Antibody Fv variants against an Actinomycetota glutaredoxin

The target was a glutaredoxin from Actinomycetota, with the sequence: MANPADLKKEPLVQIYSRQNCHLCQEAEGIVREVIKDLAFRLEIIYIDGDQELERLYGEEVPVTLINGAKHDYFRVDKKRFSEAILRQHQ

The starting antibody Fv, numbered sequentially along each chain, was: VH: EVQLVQSGAEVKKPGSSVKVSCKASGGTADIGAISWVRQAPGQGLEWMGAIYTVIDSTNYAQKFQGRVTITADESTSTAYMELSSLRSEDTAVYYCARMRLGSAKKAYWGQGTLVTVSS VL: NFMLTQPHSVSESPGKTVTISCTRSSGSIGSDYVQWYQQRPGSAPTTVIYEASLRPSGVPDRFSGSIDSSSNSASLTISGLKTEDEADYYCQSVDPSSIELIFGGGTKLTVL

This is the structural model for those sequences.
Amino acid sequence: MANPADLKKEPLVQIYSRQNCHLCQEAEGIVREVIKDLAFRLEIIYIDGDQELERLYGEEVPVTLINGAKHDYFRVDKKRFSEAILRQHQ
Amino acid sequence: EVQLVQSGAEVKKPGSSVKVSCKASGGTADIGAISWVRQAPGQGLEWMGAIYTVIDSTNYAQKFQGRVTITADESTSTAYMELSSLRSEDTAVYYCARMRLGSAKKAYWGQGTLVTVSS
Amino acid sequence: NFMLTQPHSVSESPGKTVTISCTRSSGSIGSDYVQWYQQRPGSAPTTVIYEASLRPSGVPDRFSGSIDSSSNSASLTISGLKTEDEADYYCQSVDPSSIELIFGGGTKLTVL
Repeated sequence: MANPADLKKEPLVQIYSRQNCHLCQEAEGIVREVIKDLAFRLEIIYIDGDQELERLYGEEVPVTLINGAKHDYFRVDKKRFSEAILRQHQ
Repeated sequence: EVQLVQSGAEVKKPGSSVKVSCKASGGTADIGAISWVRQAPGQGLEWMGAIYTVIDSTNYAQKFQGRVTITADESTSTAYMELSSLRSEDTAVYYCARMRLGSAKKAYWGQGTLVTVSS
Repeated sequence: NFMLTQPHSVSESPGKTVTISCTRSSGSIGSDYVQWYQQRPGSAPTTVIYEASLRPSGVPDRFSGSIDSSSNSASLTISGLKTEDEADYYCQSVDPSSIELIFGGGTKLTVL
């Protein structure tokens, strides 16, 4: 088995989202376009009914994180997001 | 599943140009990230360049800078590679491959296009 | 750009294990993912290892990939060799400064 310190992982993109949220669907759509060119993992986390997640993210959804760091909220801009992912590969 | 179908074999004279096409079908409508890789007879794989149609970027291997042009037509889901000032050492099979930057997961290769450069 | 160096050829008997190395000339082997491709005569390459150690669906678990930072290399290991494994194998990585894909020179595997 390879030493974990020797393996570089794909960037992890997390989107904290809500069901039936138009802004969330738009952000998710942009991210799903970029994944066609750039490799990253995508997790959609629905905050609906989760008291702690509602407290943390509920007024800002969609909230997009790259490797745990907040990238953007309310929206994703394709150019800025693509550049942020490219920086993860450098 | 994405499928890549390339244009047919070509015979070219030294000093001319060749333009190879690579049409994507199946899966999504977009052609996505397309790399061009060539292989001379009995030789290894040599990356020539790539086009990343969503992020609007085109990158060329330094060896081919100035001789290769890679383009895409989204309306027909087709990528193109044009190599100019052909020489006999450009005789090779030219492949297109759909490859995201950073991962060969779900990489798909075209069938290859033989380009022969001879007098 | 860096180079990826592979042995020109390796051979081993059916049922045995072979390891194909891929050594990076400058910068760390771990700075970007290593991919491995198999190419049978007359065919386009196919992925056997992606992201250093992962197998696509349909690739047998006797194919494995690893990284060794002390030798600055990646390895493809094929256990339980079968005659159908006879092929050329290429490693590949990315030079992130120029966003270029770099292929190793290729290794011919002969199963005797």

All structures and binding effects described here were predicted by computation, and none was measured.

The first mutant, light-chain G30V, was predicted to strengthen binding greatly. In CDR-L1, Gly30 had only grazed the target's Lys8, whereas valine lay lightly against Ala2, Asp6 and Leu7 as well. Elsewhere, hydrogen bonds formed from heavy-chain Ser103 to target Glu10 and from light-chain Tyr33 to target His89, while others were lost, including that from light-chain Ser31 to target Lys8. A small branched side chain may have steadied the loop beside the target's N-terminal stretch. This mutant became the working design.

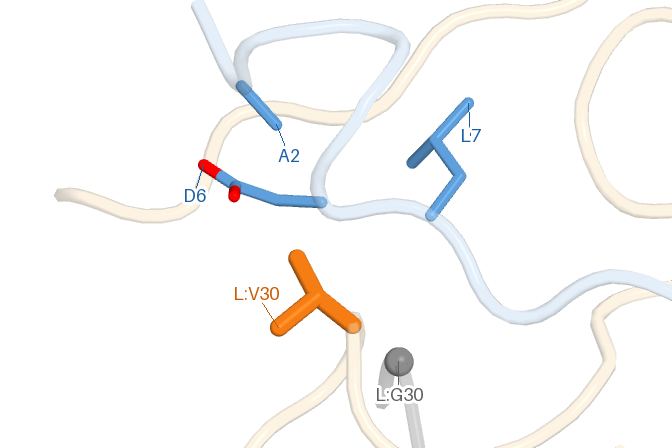
Light-chain G30V is shown with the old side chain in gray, the new one in orange, and target Ala2, Asp6 and Leu7 in blue. In every panel, a dashed line is a polar contact in that particular model; only those that persist from model to model count as bonds in the text.

With heavy-chain L101P, computed binding went down sharply. Leu101, in CDR-H3, had made backbone-to-backbone hydrogen bonds with target Asp37 and Ala39 and rested against Leu38 and His89. The proline mutant could not be placed reliably on the target. Proline lacks an amide hydrogen and restricts the backbone, so it probably disrupted that pairing.

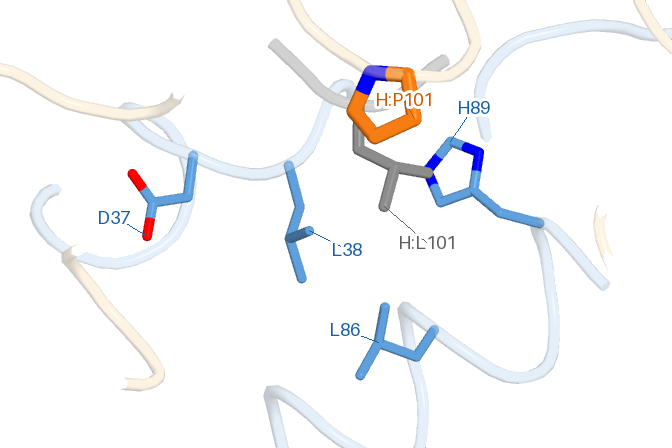
Heavy-chain L101P is overlaid on the earlier design's pose, with target Asp37, Leu38, Leu86 and His89.

Light-chain V30D had a strongly negative predicted effect. Aspartate exchanged valine's light contacts for a salt bridge with target Lys9, but the pose shifted. Heavy-chain Ala33 lost its backbone hydrogen bond to target Asp37, and heavy-chain Arg100 its salt bridge with target Glu10. The new charge pair apparently cost more elsewhere than it supplied locally.

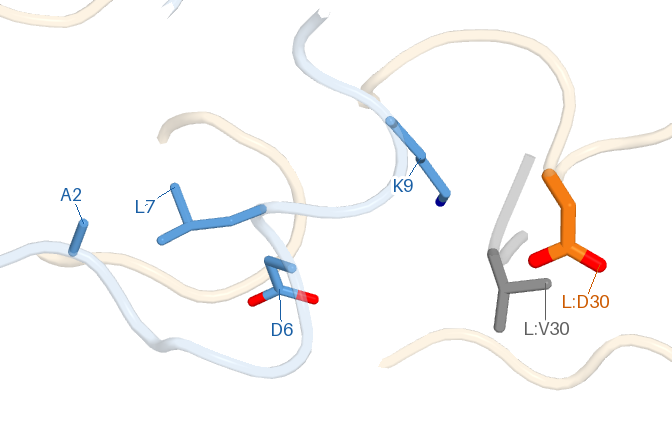
Light-chain V30D appears with target Ala2, Asp6, Leu7 and Lys9.

Heavy-chain G102M was predicted to be very harmful. This CDR-H3 glycine had just brushed target Ala39 and His89, and with methionine no dependable bound arrangement emerged. There may have been too little room for a side chain so near the backbone pairing of heavy-chain Leu101.

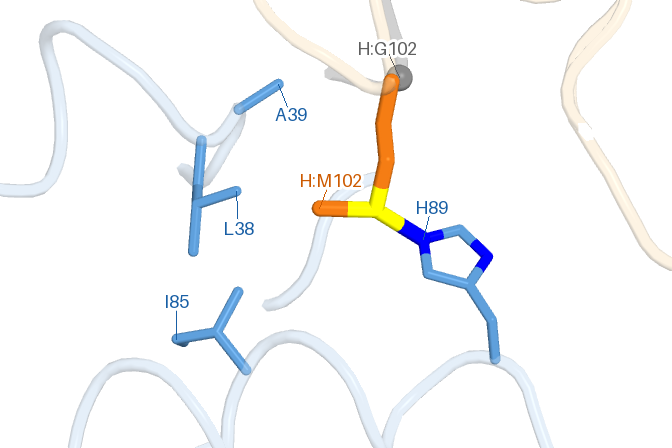
Heavy-chain G102M is shown with target Leu38, Ala39, Ile85 and His89.

The modelled interaction became much weaker with heavy-chain V54I. In CDR-H2, Val54 had nestled against the target helix at Glu33, Val34, Lys36 and Asp37, with its backbone hydrogen-bonded to Asp37 and Lys78. The mutant's placement was uncertain. Isoleucine is only a methylene group larger, which suggests that the fit against this helix was already tight.

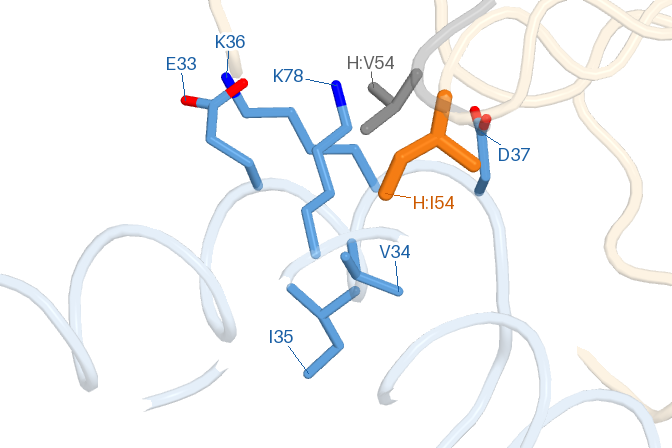
Heavy-chain V54I is laid onto the earlier design's pose, beside target Glu33 through Asp37 and Lys78.

Light-chain I99D, in CDR-L3, was predicted to weaken binding greatly. Isoleucine had packed against Gln90, the target's last residue, which aspartate scarcely reached. Light-chain Ala52 also lost contact with target Leu7. A shorter, charged side chain was probably a poor substitute for the nonpolar surface that Gln90 had rested on.

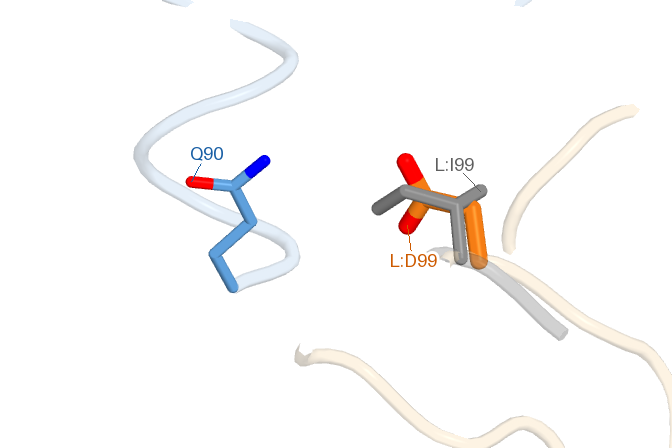
Light-chain I99D is shown beside target Gln90.

For light-chain P96F, computed binding went up. This CDR-L3 proline had lain against target Gln90, whereas phenylalanine packed against His89 and hydrogen-bonded to Gln90 through its backbone. An aromatic ring offers histidine a broad, flat partner. That may have outweighed the loss of heavy-chain Ala33's hydrogen bond to target Asp37 and heavy-chain Leu101's contact with target His89. The edit joined light-chain G30V in the working design.

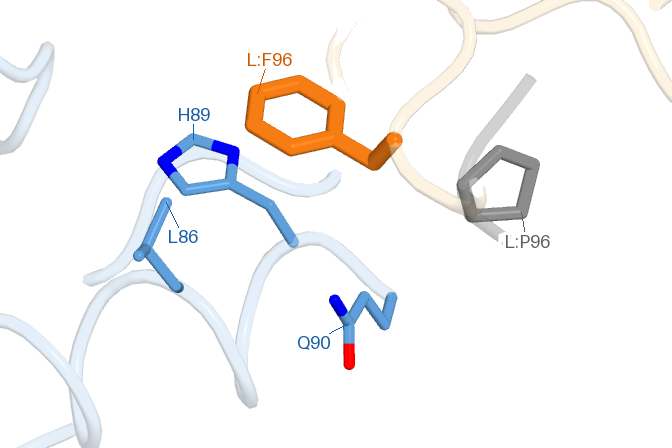
Light-chain P96F appears with target Leu86, His89 and Gln90.

At the same position, the predicted effect of light-chain F96S was strongly negative. Serine touched target Gln90, as light-chain Ile99 now did too, but the packing against target His89 and the backbone hydrogen bond to Gln90 were gone. This supported the idea that the large ring mattered, and Phe96 was retained.

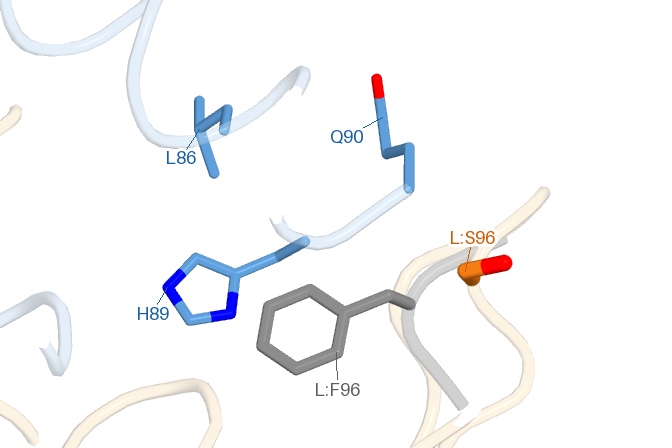
Light-chain F96S is shown with target Leu86, His89 and Gln90.

Heavy-chain L101W made the modelled interaction far weaker. Tryptophan preserved the backbone bonds to target Asp37 and Ala39, but leaned on Leu86 instead of Leu38, and light-chain Ile67 came away from target Leu7. Backbone pairing alone therefore seemed insufficient, and the bulky ring probably could not sit where leucine had.

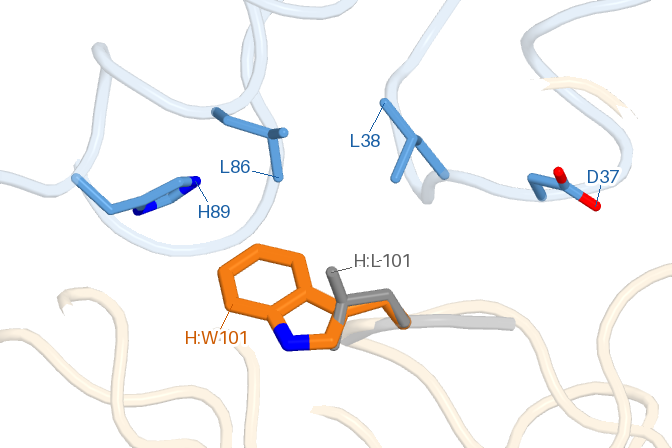
Heavy-chain L101W appears among target Asp37, Leu38, Leu86 and His89.

Computed binding fell steeply with heavy-chain L101K. No trustworthy pose was available for comparing contacts. Lysine can make the same backbone bonds as leucine, so a likely difficulty was bringing a charge up against the target's nonpolar Leu38.

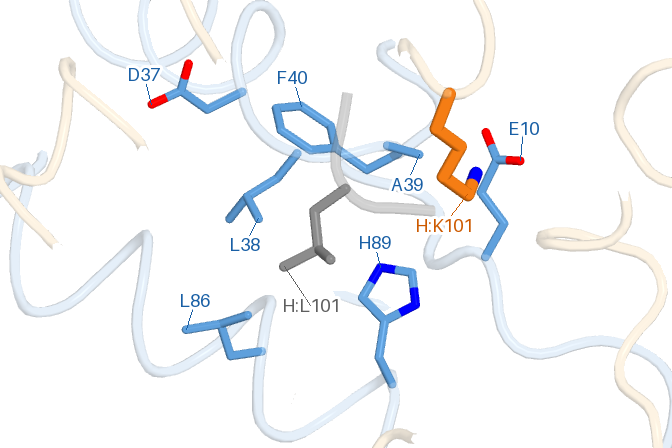
Heavy-chain L101K is overlaid on the earlier design's pose, with target residues including Glu10, Asp37, Leu38 and Phe40.

The opposite charge, heavy-chain L101E, was also predicted to be very harmful, and again the complex could not be modelled with confidence. Taken together, the proline, tryptophan, lysine and glutamate mutants suggested that this position needed a medium-sized nonpolar side chain on a backbone free to hydrogen-bond. Leu101 stayed.

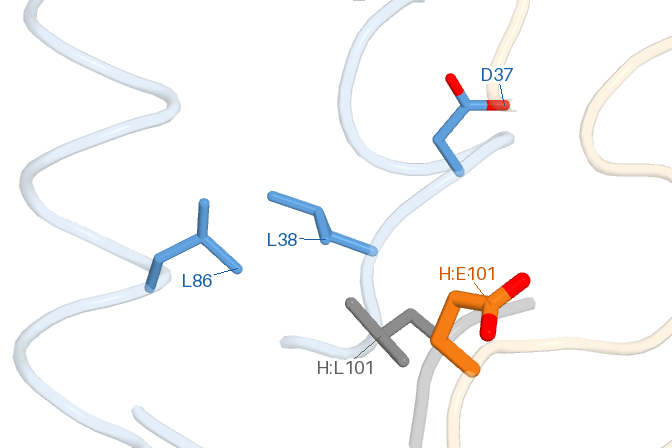
Heavy-chain L101E is laid onto the earlier design's pose, near target Asp37, Leu38 and Leu86.

Light-chain V30L was predicted to weaken binding. In the working design, valine now only skimmed target Asp6, while leucine packed against both Asp6 and Leu7. However, light-chain Tyr33 traded its contact with target His89 for one with Glu10. The longer side chain may have gained local packing by nudging the rest of CDR-L1 out of place.

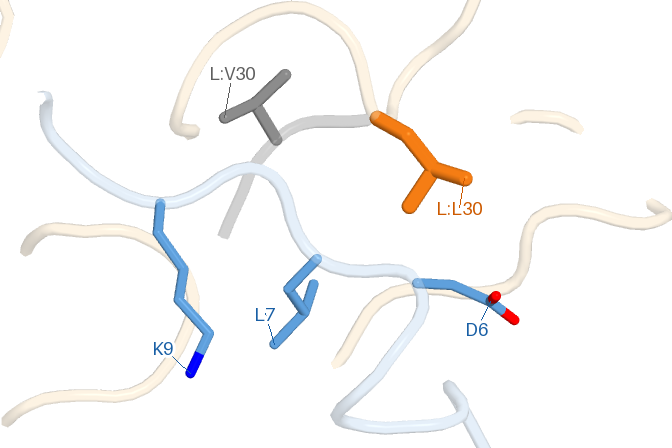
Light-chain V30L is shown with target Asp6, Leu7 and Lys9.

Heavy-chain G102N had a large negative predicted effect. Where glycine had hardly met target Ala39, asparagine packed against and hydrogen-bonded to both Ala39 and His89. Although further contacts appeared elsewhere, heavy-chain Leu101 lost its backbone bond with target Ala39, and heavy-chain Thr53 its backbone bond to target Asp37. As with methionine, a side chain here plausibly disturbed the close approach of the backbones.

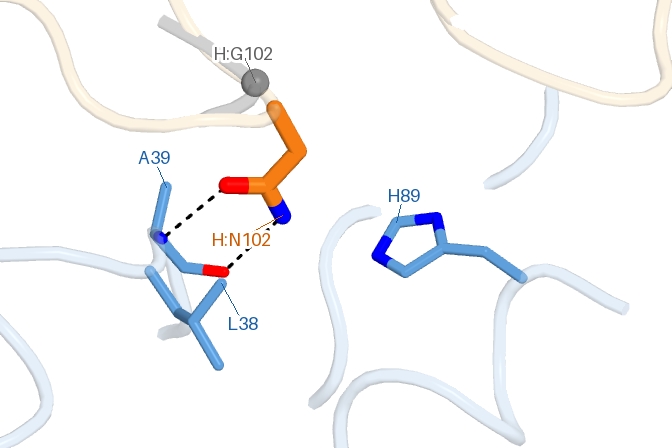
Heavy-chain G102N appears with target Leu38, Ala39 and His89.

With light-chain V30M, the modelled interaction got weaker. Methionine went beyond valine's faint touch, packing against target Asp6 and Leu7 and forming a backbone-to-backbone bond with Lys8. Yet light-chain Tyr33 again swapped target His89 for Glu10, and heavy-chain Val54 lost its hydrogen bond to target Lys78. The resemblance to the leucine mutant pointed to excess length, and Val30 was kept.

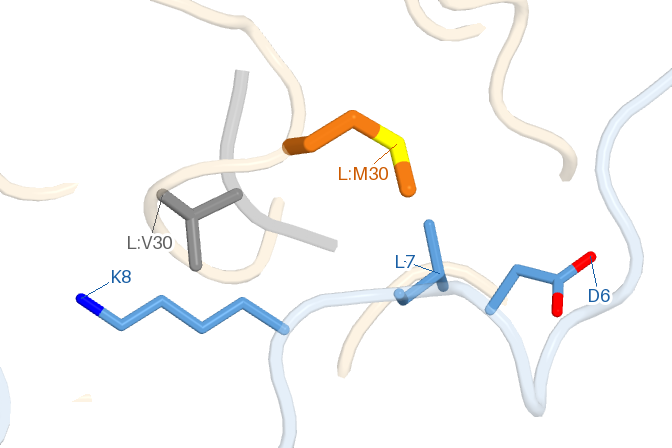
Light-chain V30M is shown with target Asp6, Leu7 and Lys8, the old binder being laid onto the new pose.

Light-chain D32N was predicted to be harmful. This CDR-L1 aspartate had made only glancing contact with target Lys8, and asparagine was just as loosely placed against target His89. These contacts did not explain the result, though removing a negative charge near a lysine may have cost some longer-range attraction.

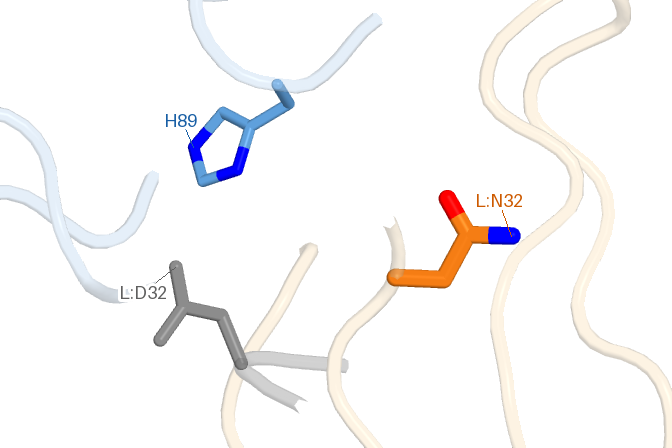
Light-chain D32N appears beside target His89, with the old binder overlaid on the new pose.

Heavy-chain G32A was predicted to be helpful. In CDR-H1, glycine had just reached target Asp37, whereas alanine packed against Lys36, and the neighbouring heavy-chain Ala33 regained its backbone hydrogen bond to target Asp37. The methyl group probably filled a small gap beside the lysine and steadied the loop. The edit was carried forward.

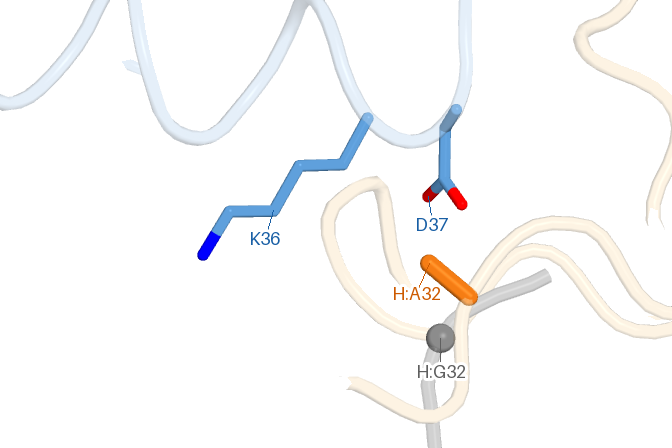
Heavy-chain G32A is shown with target Lys36 and Asp37.

The best design in the series combined light-chain G30V/P96F with heavy-chain G32A, and its predicted binding was far stronger than that of the starting design. Its sequence was: VH: EVQLVQSGAEVKKPGSSVKVSCKASGGTADIAAISWVRQAPGQGLEWMGAIYTVIDSTNYAQKFQGRVTITADESTSTAYMELSSLRSEDTAVYYCARMRLGSAKKAYWGQGTLVTVSS VL: NFMLTQPHSVSESPGKTVTISCTRSSGSIVSDYVQWYQQRPGSAPTTVIYEASLRPSGVPDRFSGSIDSSSNSASLTISGLKTEDEADYYCQSVDFSSIELIFGGGTKLTVL

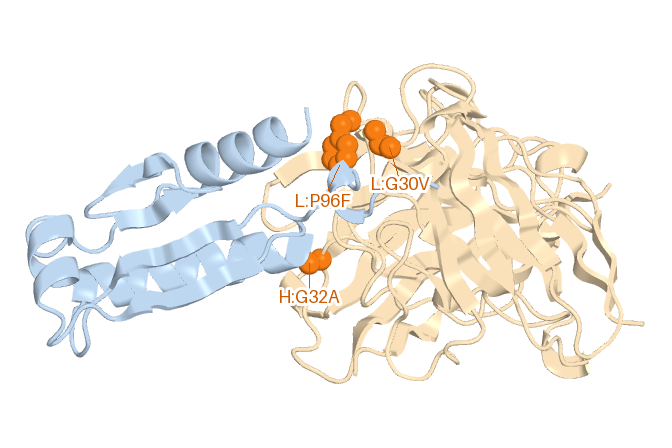
The whole final complex is shown with the target in pale blue, the binder in pale orange, and side chains that differ from the start as orange spheres.

Overall, the predictions favored a binder that gripped the target from Glu33 to Ala39, with Asp37 at the centre. In the confidently modelled final interface, the backbones of heavy-chain Ala33, Thr53, Val54, Ile55 and Leu101 all hydrogen-bonded to that aspartate. Heavy-chain Asp30 formed a salt bridge with target Lys36, and heavy-chain Arg100 lay along the same stretch. The preferred heavy-chain side chains were closely sized and nonpolar: alanine at 32, valine at 54 and leucine at 101, with glycine leaving room at 102.

On the light chain, the predictions favored a compact valine at 30 and an aspartate at 32 near the target's N-terminal stretch, along with an aromatic ring at 96 and a nonpolar isoleucine at 99 toward target His89 and Gln90. They disfavored proline, charge or a bulky ring at heavy-chain 101, added bulk at heavy-chain 54 or 102, long side chains at light-chain 30, and aspartate at light-chain 30 or 99. New local contacts were often not enough to raise computed binding when they displaced existing ones elsewhere.